Interviewer: The target is 4-diphosphocytidyl-2-C-methyl-D-erythritol kinase from Moraxella.

Target sequence: MMRIFSPAKINLFLHITGVRTDGYHDLQSVFRALDFGDYLEIKPTDGDQLVTLLGADHLTSSLDDNLIVKAAHALAKLHPERTTPITITLDKHIPTGAGLGGGSSNCAATLIALNELWQLGLSTKELIDVGASLGADVPFFIFAHAHRSDAIATGIGEILSSITLPSRAYLLLMPDAHLATAHFFKHAKLSKDSPLMDGLESKQASFERSLIAPFHNCFEVIAAEDSPSVKDALDYLHSLPSQSTPRMTGTGSAVFLPLSAEDLDHATRWQQGAPCRAIICHSLYGTKG

Starting minibinder: MKTKKAAIIHKITGVKKYLLIIQDDELPNEFLIQSYSSKDFEKDPGMEPDNEFFTGDPENIPSFEEVLDNFMAKFGFEIDPEGQ

Backbone model:
């Protein structure tokens, strides 16, 4: 039996920086893995099916559509002689549709674990290549695990490099909101021209701790306008006596507030006062101190 | 709002995906591409896509087929004949 942690992520900022000659919009973001997440338990089993997935019955109508199952089959297609039947049990904590990357994280965790269990000997690069076919965010989770670090993402999200950031506690709010992604399409044009930020290492305080201009999440204003529960969660965090500014992760609906040492004395009270599900969690990686 | 759906399969890994391609009503050269691992998005309009991509041609209005072909070439996919 193998047990692997499947972390959530946040975007410390998310900029759409321009239009490429191939017509795709570039992005710039810093992805940060959290110590909040799901767990996968994977064991060899006897049986006819390559993968039996437990604990995911409510996520898709067919288990074959779950990224965990697709990840197992992708590896088996590439290495059919080394694969044996397995049972995967998902202990799900990351809410779907929250901008926290739960499905992509589960996928990455599956690839990492099966590479070891099946003794495939795949490099990090090879795992990332397989992961990219499963989802654009899957490479981040593989990269972060291998490097024990957060990442700068550029291009359309495929260019990853390590960034060392201070460890941080977060107050994470997870409103039960359904965000209609078609509405972002119309509004997202207003923020497609964010300048590409240089020298991210010297600007860490602005996007890691304070969350201040020019760093932003280009989807946040649209989500707050279109979703009362996202707006209420952001307003609650704005009302707190913290020097940090709140931010939405990804396309929402989750929002977060970085917590200073001073904030930690109040964090439990702030969590209990939140208008929706709220947790206190920490960066998974980072320097102490 | 005009849309196109496509079932696609990765040429190397065999991973199946479902695209929803959405053309902007006011800027017809601009498209949103939503990628799903499940057809459940057809029954659950609130389902979060695995990924979203913004694309457009500033000089021309591409067809849905051109947008789809470009996506498949860029990411290594082909039409899934079983997913039609």
């Amino acid at each position: 039996m193998m047990r692997i942690f499947s972390p959530a992520k946040i975007n410390l900022f998310l900029h759409i920086t321009g239009v490429r000659t191939d017509g795709y919009h570039d992005l710039q973001s810093v992805f940060r893995a959290l110590d909040f997440g799901d767990y996968l338990e994977i064991k060899p089993t006897d049986g006819d099916q390559l993968v039996t997935l437990l604990g995911a019955d409510h996520l898709t109508s067919s288990l074959d559509d779950n990224l965990i199952v697709k990840a197992a089959h992708a590896l088996a297609k590439l290495h059919p002689e080394r694969t044996t039947p397995i049972t995967i049990t998902l202990d799900k904590h990351i809410p779907t549709g929250a901008g926290l990357g739960g499905g992509s994280s589960n996928c990455a965790a599956t690839l990492i674990a099966l590479n070891e269990l099946w003794q495939l000997g795949l490099s990090t690069k090879e795992l990332i290549d397989v992961g990219a076919s499963l989802g654009a965010d899957v490479p981040f989770f593989i990269f972060a695990h291998a490097h024990r670090s957060d990442a700068i993402a550029t291009g359309i999200g495929e260019i990853l490099s390590s960034i060392t950031l201070p460890s941080r506690a977060y107050l994470l709010l997870m409103p039960d909101a359904h965000l209609a992604t078609a509405h972002f399409f119309k509004h997202a044009k207003l923020s497609k021209d964010s300048p590409l930020m240089d020298g991210l290492e010297s600007k860490q305080a602005s996007f890691e701790r304070s969350l201040i201009a020019p760093f932003h999440n280009c989807f946040e204003v649209i989500a707050a306008e279109d979703s009362p529960s996202v707006k209420d969660a952001l307003d609650y965090l704005h009302s707190l006596p913290s020097q940090s500014t709140p931010r939405m992760t990804g396309t929402g609906s989750a929002v977060f507030l970085p917590l200073s040492a001073e904030d930690l004395d109040h964090a439990t009270r702030w969590q209990q006062g939140a208008p929706c599900r709220a947790i206190i969690c920490h960066s998974l990686y980072g320097t102490k101190g | 709002m005009k849309t196109k759906k496509a079932a696609i399969i990765h040429k190397i890994t065999g991973v199946k995906k479902y695209l929803l391609i959405i053309q902007d009503d006011e800027l017809p050269n601009e498209f949103l591409i939503q990628s799903y691992s499940s057809k459940d998005f057809e029954k659950d309009p609130g389902m979060e896509p695995d990924n979203e991509f913004f694309t457009g041609d500033p000089e021309n209005i591409p067809s849905f087929e051109e947008v789809l072909d470009n996506f498949m070439a860029k990411f290594g996919f082909e039409i899934d004949p079983e997913g039609q």

All structures and binding outcomes here are computed, not measured.

What does the binder mutation Leu32→Val do?

Designer: Leu32, on strand 3, rests against target Phe185. Valine is predicted to bind worse. It still reaches Phe185, but the shorter side chain may fit less snugly.

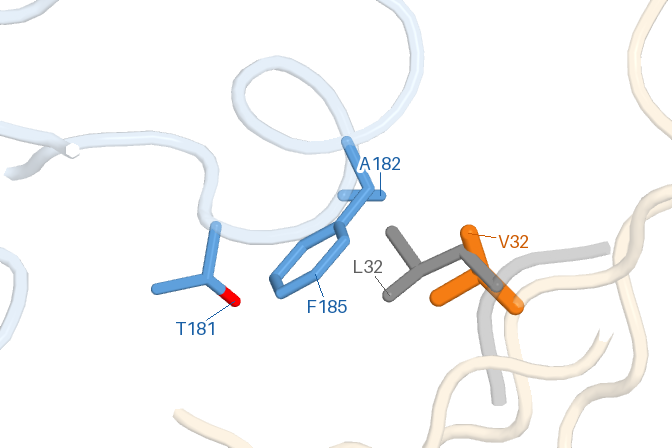
Leu32→Val is shown near target Ala182 and Phe185, with the old side chain gray, the new one orange and target residues blue. Dashes in these pictures mark polar contacts in a single prediction; only those that persist from model to model count as bonds in the text.

Interviewer: What about Ser37→Lys with Phe54→Tyr?

Designer: Loop residue Ser37 touches target Leu67 and Lys70. Phe54, on strand 4, pairs backbones with target His25 and contacts His25, Phe185 and Phe219. The model finds this variant far less likely to bind. It yields no reliable placement, so neither mutation can be singled out.

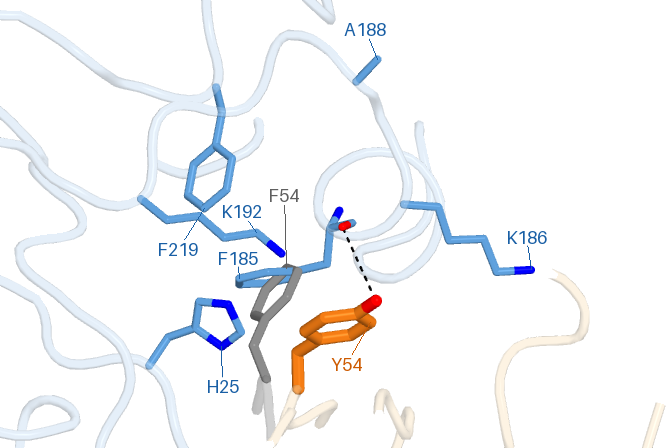
Phe54→Tyr is shown with target His25, Phe185 and Phe219.

Interviewer: And Glu30→Tyr?

Designer: Glu30, on strand 3, forms a salt bridge with target Lys192. The mutation is predicted to impair binding severely. Tyrosine finds no lasting partner, and binder Phe54 loses its backbone pairing. The charge pair may help anchor this region.

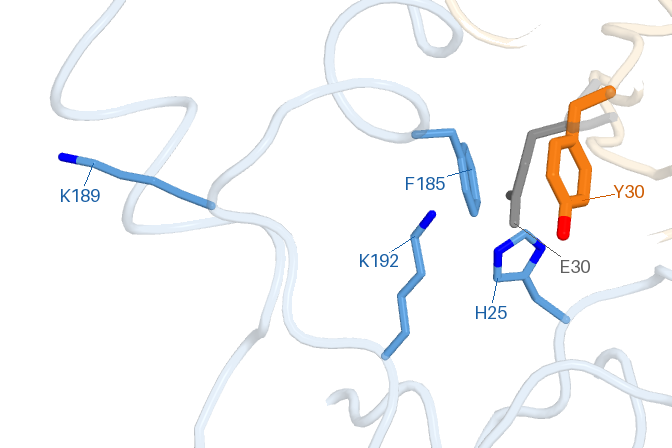
Glu30→Tyr appears beside target Phe185 and Lys192.

Interviewer: How does Lys74→Gln fare?

Designer: Lys74, on helix 2, forms a salt bridge with target Asp22 and touches Tyr24, close to the target's positive Arg20. Predicted binding is much weaker. Glutamine hydrogen-bonds to Arg20 and touches target Ile156, but the lost salt bridge apparently outweighs any relief from repulsion.

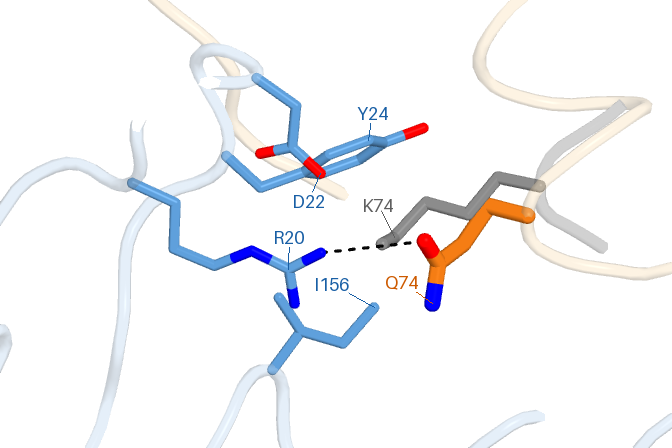
Lys74→Gln is drawn with target Arg20, Asp22, Tyr24 and Ile156.

Interviewer: What happens with Glu30→Val and Phe77→Tyr?

Designer: Glu30 pairs with target Lys192, while Phe77, on strand 5, lies against target Ser133. Together they are predicted to destabilize the complex greatly. Tyr77 hydrogen-bonds to Ser133's backbone, but Val30 has no consistent contact. The missing salt bridge is a plausible cause, though this round doesn't isolate it.

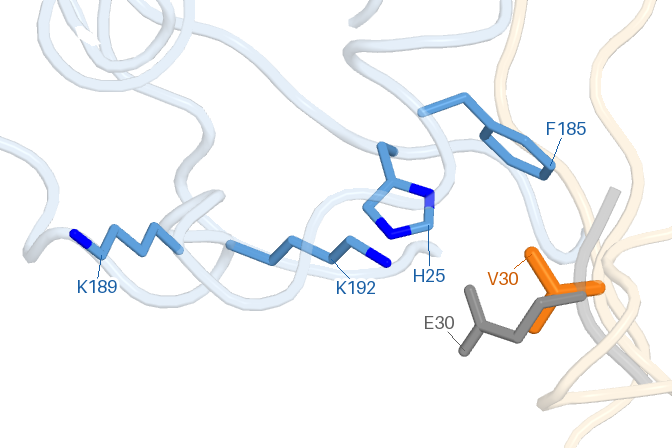
Glu30→Val is shown near target Phe185 and Lys192.

Interviewer: And Leu27→Asp with Ser37→Pro?

Designer: Both sit in loops. Leu27 has no regular partner, while Ser37 meets target Leu67 and Lys70. This variant is predicted to bind worse. Asp27 stays unengaged. Pro37 keeps a backbone hydrogen bond to Lys70 but leans on target Asp65 instead. Proline's rigidity may suit this loop poorly, although either mutation could be responsible.

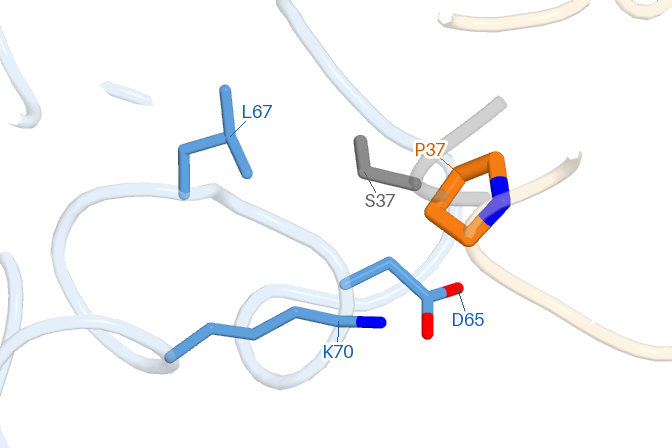
Ser37→Pro appears with target Asp65, Leu67 and Lys70.

Interviewer: What about Phe54→Tyr alone?

Designer: Phe54 sits among target His25, Phe185 and Phe219. Adding the hydroxyl is predicted to impair binding. Tyrosine loses Phe219 and the backbone pairing, though it still hydrogen-bonds to His25. Its polar tip probably fits this largely hydrophobic patch poorly. The larger loss in the earlier pair suggests Ser37→Lys adds harm there.

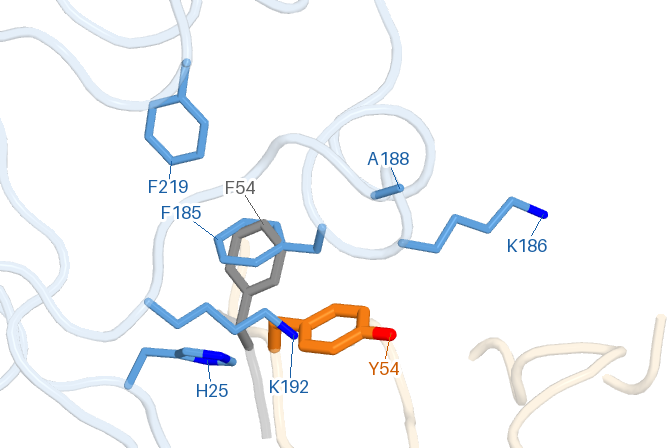
Phe54→Tyr is drawn among target His25, Phe185 and Phe219.

Interviewer: What do Asp24→Asn and Glu52→Gln do?

Designer: Loop residue Asp24 touches target Phe185, and Glu52, on strand 4, touches target Thr181. The pair is predicted to improve binding, so this design replaces the start as the incumbent. Both contacts persist, and Gln52 adds a hydrogen bond to Thr181. That bond or the reduced negative charge may help, but the credit can't be divided.

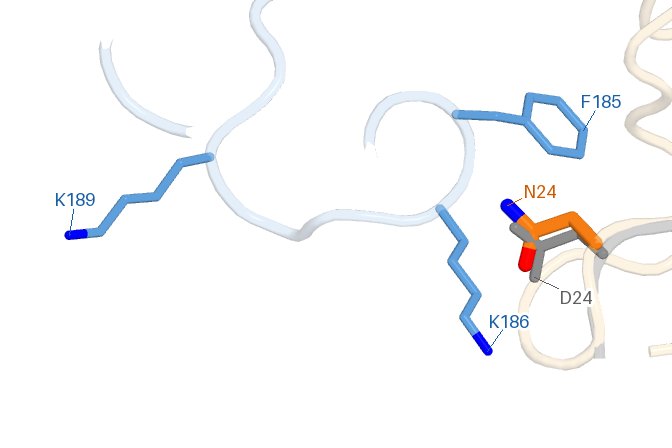
Asp24→Asn is shown beside target Phe185, Lys186 and Lys189.

Interviewer: And Phe54→Leu?

Designer: In the incumbent, Phe54 contacts target His25, Phe185, Leu190 and Phe219. Leucine is predicted to bind more tightly and is carried forward. It keeps the backbone pairing and nestles against target His25, Phe185 and Lys192. Taken with tyrosine's result, this suggests a smaller, nonpolar side chain fits more comfortably.

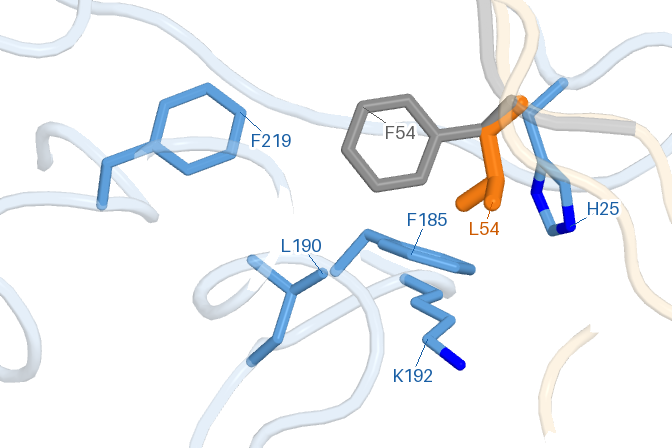
Phe54→Leu appears with target His25, Phe185, Lys192 and Phe219.

Interviewer: How does Glu30→Asn compare?

Designer: Glu30 still holds its salt bridge to target Lys192. Asparagine is predicted to bind more weakly. It only grazes the lysine, presumably because it is shorter and uncharged.

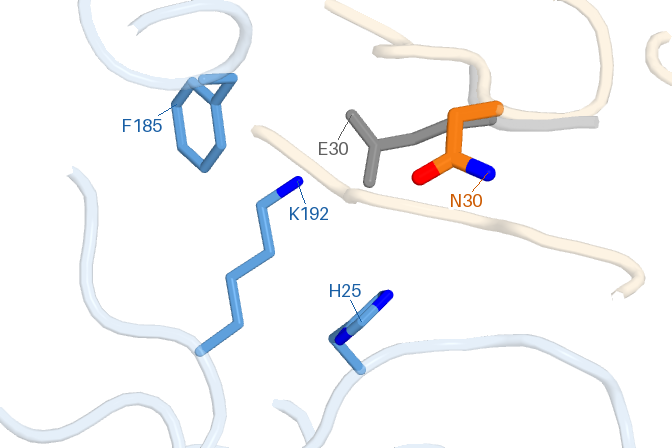
Glu30→Asn is drawn near target His25, Phe185 and Lys192.

Interviewer: And Glu30→Leu?

Designer: This replaces the same partner of target Lys192, and the design is predicted to bind far worse. Leucine touches target Phe185 and Lys192, but the binder shifts, and its Lys16 loses a hydrogen bond to target Lys70. Hydrophobic contact seems a poor substitute for the charge pair.

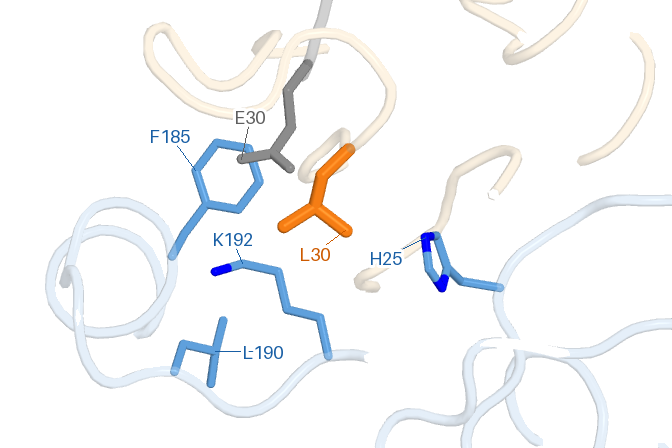
Glu30→Leu is shown with target Phe185, Leu190 and Lys192.

Interviewer: What does Asn51→Ala do?

Designer: Asn51, on strand 4, touches target Gly135 and Ala136 and hydrogen-bonds to the latter's backbone. Alanine is predicted to stabilize the complex and joins the incumbent. It still touches Ala136, while binder Asp50 now pairs backbones with that residue and meets target Leu67. Trimming the side chain may let the main chains approach each other.

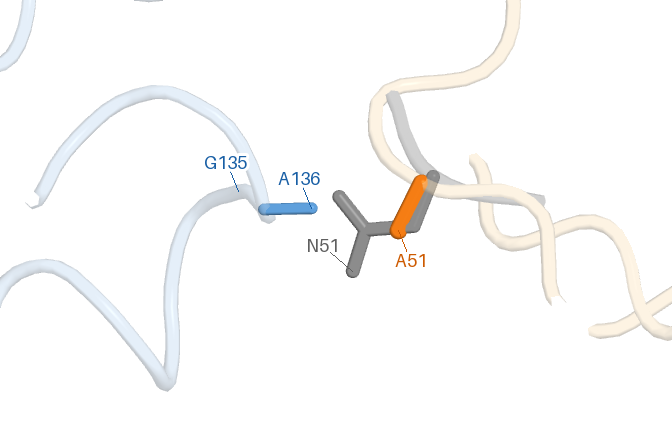
Asn51→Ala appears beside target Gly135 and Ala136.

Interviewer: What about Ile12→Val?

Designer: Ile12, in a loop, only brushes target Lys77 and Leu78. Predicted binding is about the same, so the incumbent stays. Valine's contact is equally faint, suggesting the lost methyl group contributes little.

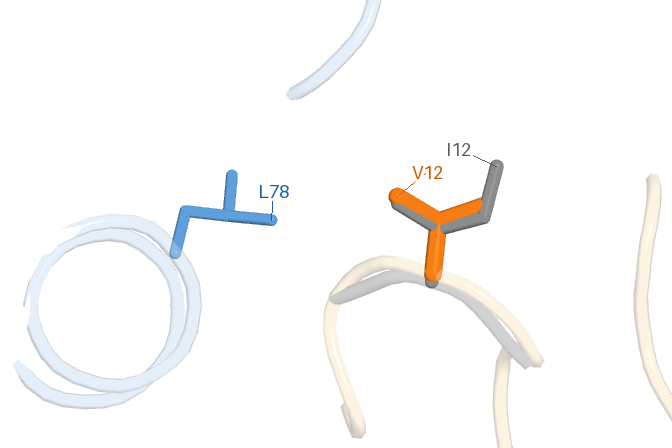
Ile12→Val is drawn near target Leu78.

Interviewer: And Ala51→Gly with Thr55→Asn?

Designer: Ala51 rests on target Ala136, and Thr55, further along strand 4, on target Tyr24. The model finds binding about as likely, and neither is kept. Gly51 hardly reaches Ala136, while Asn55 hydrogen-bonds to target Asp22's backbone and touches its neighbors Gly23 and Tyr24. The effects may cancel, or both may be small.

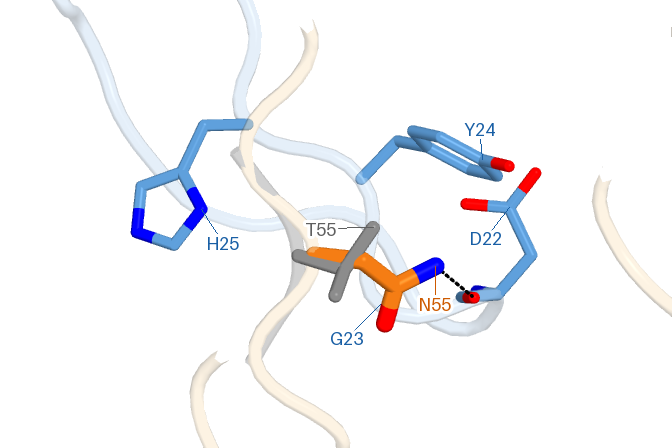
Thr55→Asn is shown with target Asp22, Gly23 and Tyr24.

Interviewer: How does Ile12→Phe fare?

Designer: Ile12 lies at the fringe of target Lys77 and Leu78. Predicted binding is essentially unchanged, and isoleucine stays. Even the larger ring only skims those residues, so this position seems peripheral.

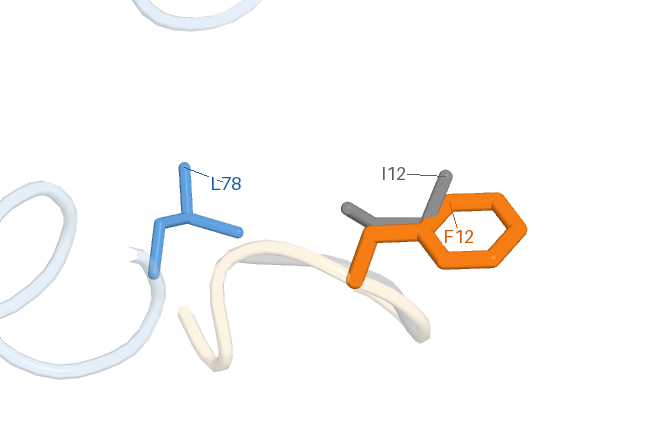
Ile12→Phe appears near target Leu78.

Interviewer: What about Thr55→Gln?

Designer: Thr55 leans on target Tyr24. Glutamine is predicted to bind about equally well and isn't adopted. It keeps that contact, touches target Gly23 and hydrogen-bonds to target Asp22's backbone. The new bond may merely repay the cost of displacing water and ordering a flexible side chain.

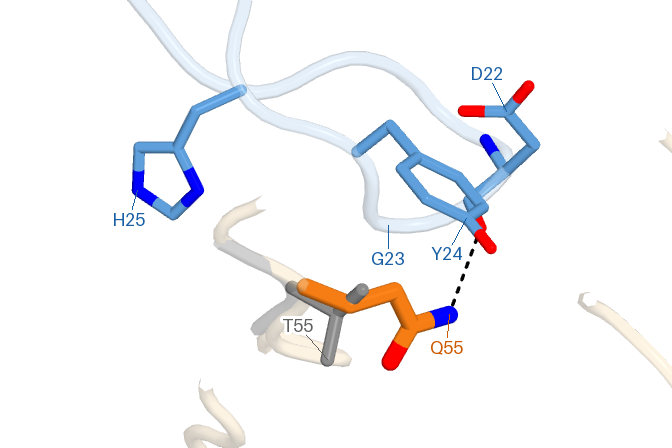
Thr55→Gln is drawn with target Asp22, Gly23 and Tyr24.

Interviewer: And Ala51→Asn with Thr55→Glu?

Designer: Ala51 contacts target Ala136, and Thr55 contacts target Tyr24. The combination is predicted to impair binding sharply. Asn51 regains its former contacts, while binder Asp50 loses target Leu67 and the pairing with Ala136, probably undoing the earlier gain. Glu55 still touches Tyr24. Its charge might be unwelcome near target Asp22, but its effect isn't isolated.

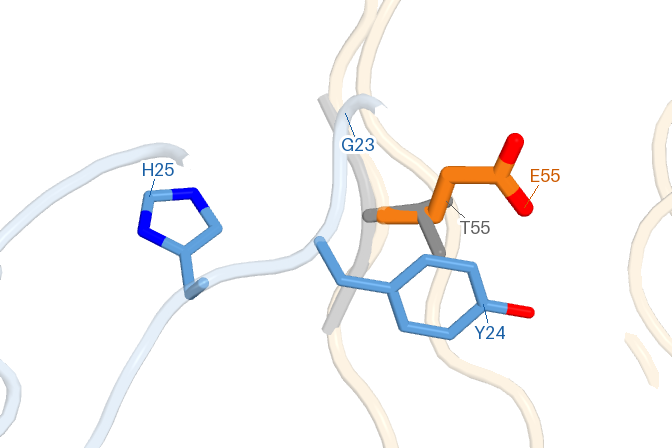
Thr55→Glu is shown beside target Gly23, Tyr24 and His25.

Interviewer: Which design is best overall?

Designer: The incumbent, carrying Asp24→Asn, Asn51→Ala, Glu52→Gln and Phe54→Leu. It is predicted to bind far better than the start, with a confidently modelled interface.

Its sequence: MKTKKAAIIHKITGVKKYLLIIQNDELPNEFLIQSYSSKDFEKDPGMEPDAQFLTGDPENIPSFEEVLDNFMAKFGFEIDPEGQ

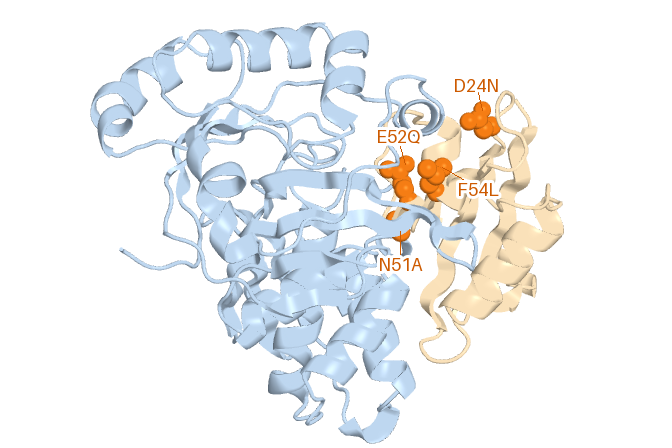
The final complex is shown with the target pale blue, the binder pale orange and side chains that differ from the start as orange spheres.

Interviewer: What does this target want from a binder?

Designer: The predictions favor main-chain pairing along binder strand 4, where positions 50, 54 and 56 meet target Ala136, His25 and Gly23, respectively. They prefer a small residue, such as alanine, at 51 and leucine over an aromatic ring at 54. Amides at binder positions 24 and 52 are favored over acids, at least together.

Two charge pairs appear important: binder Glu30 with target Lys192, and binder Lys74 with target Asp22. The models also favor keeping binder Leu32 against target Phe185, and binder Ser37 beside target Leu67 and Lys70. Binder Phe53 and Phe75 cover target Tyr24 and Ile156, though no mutation tests them.

The predictions argue against giving up either salt bridge, shortening Leu32 to valine or putting tyrosine at 54, and less certainly against lysine or proline at 37. They show little to gain from resizing binder position 12 or adding a hydrogen bond at 55.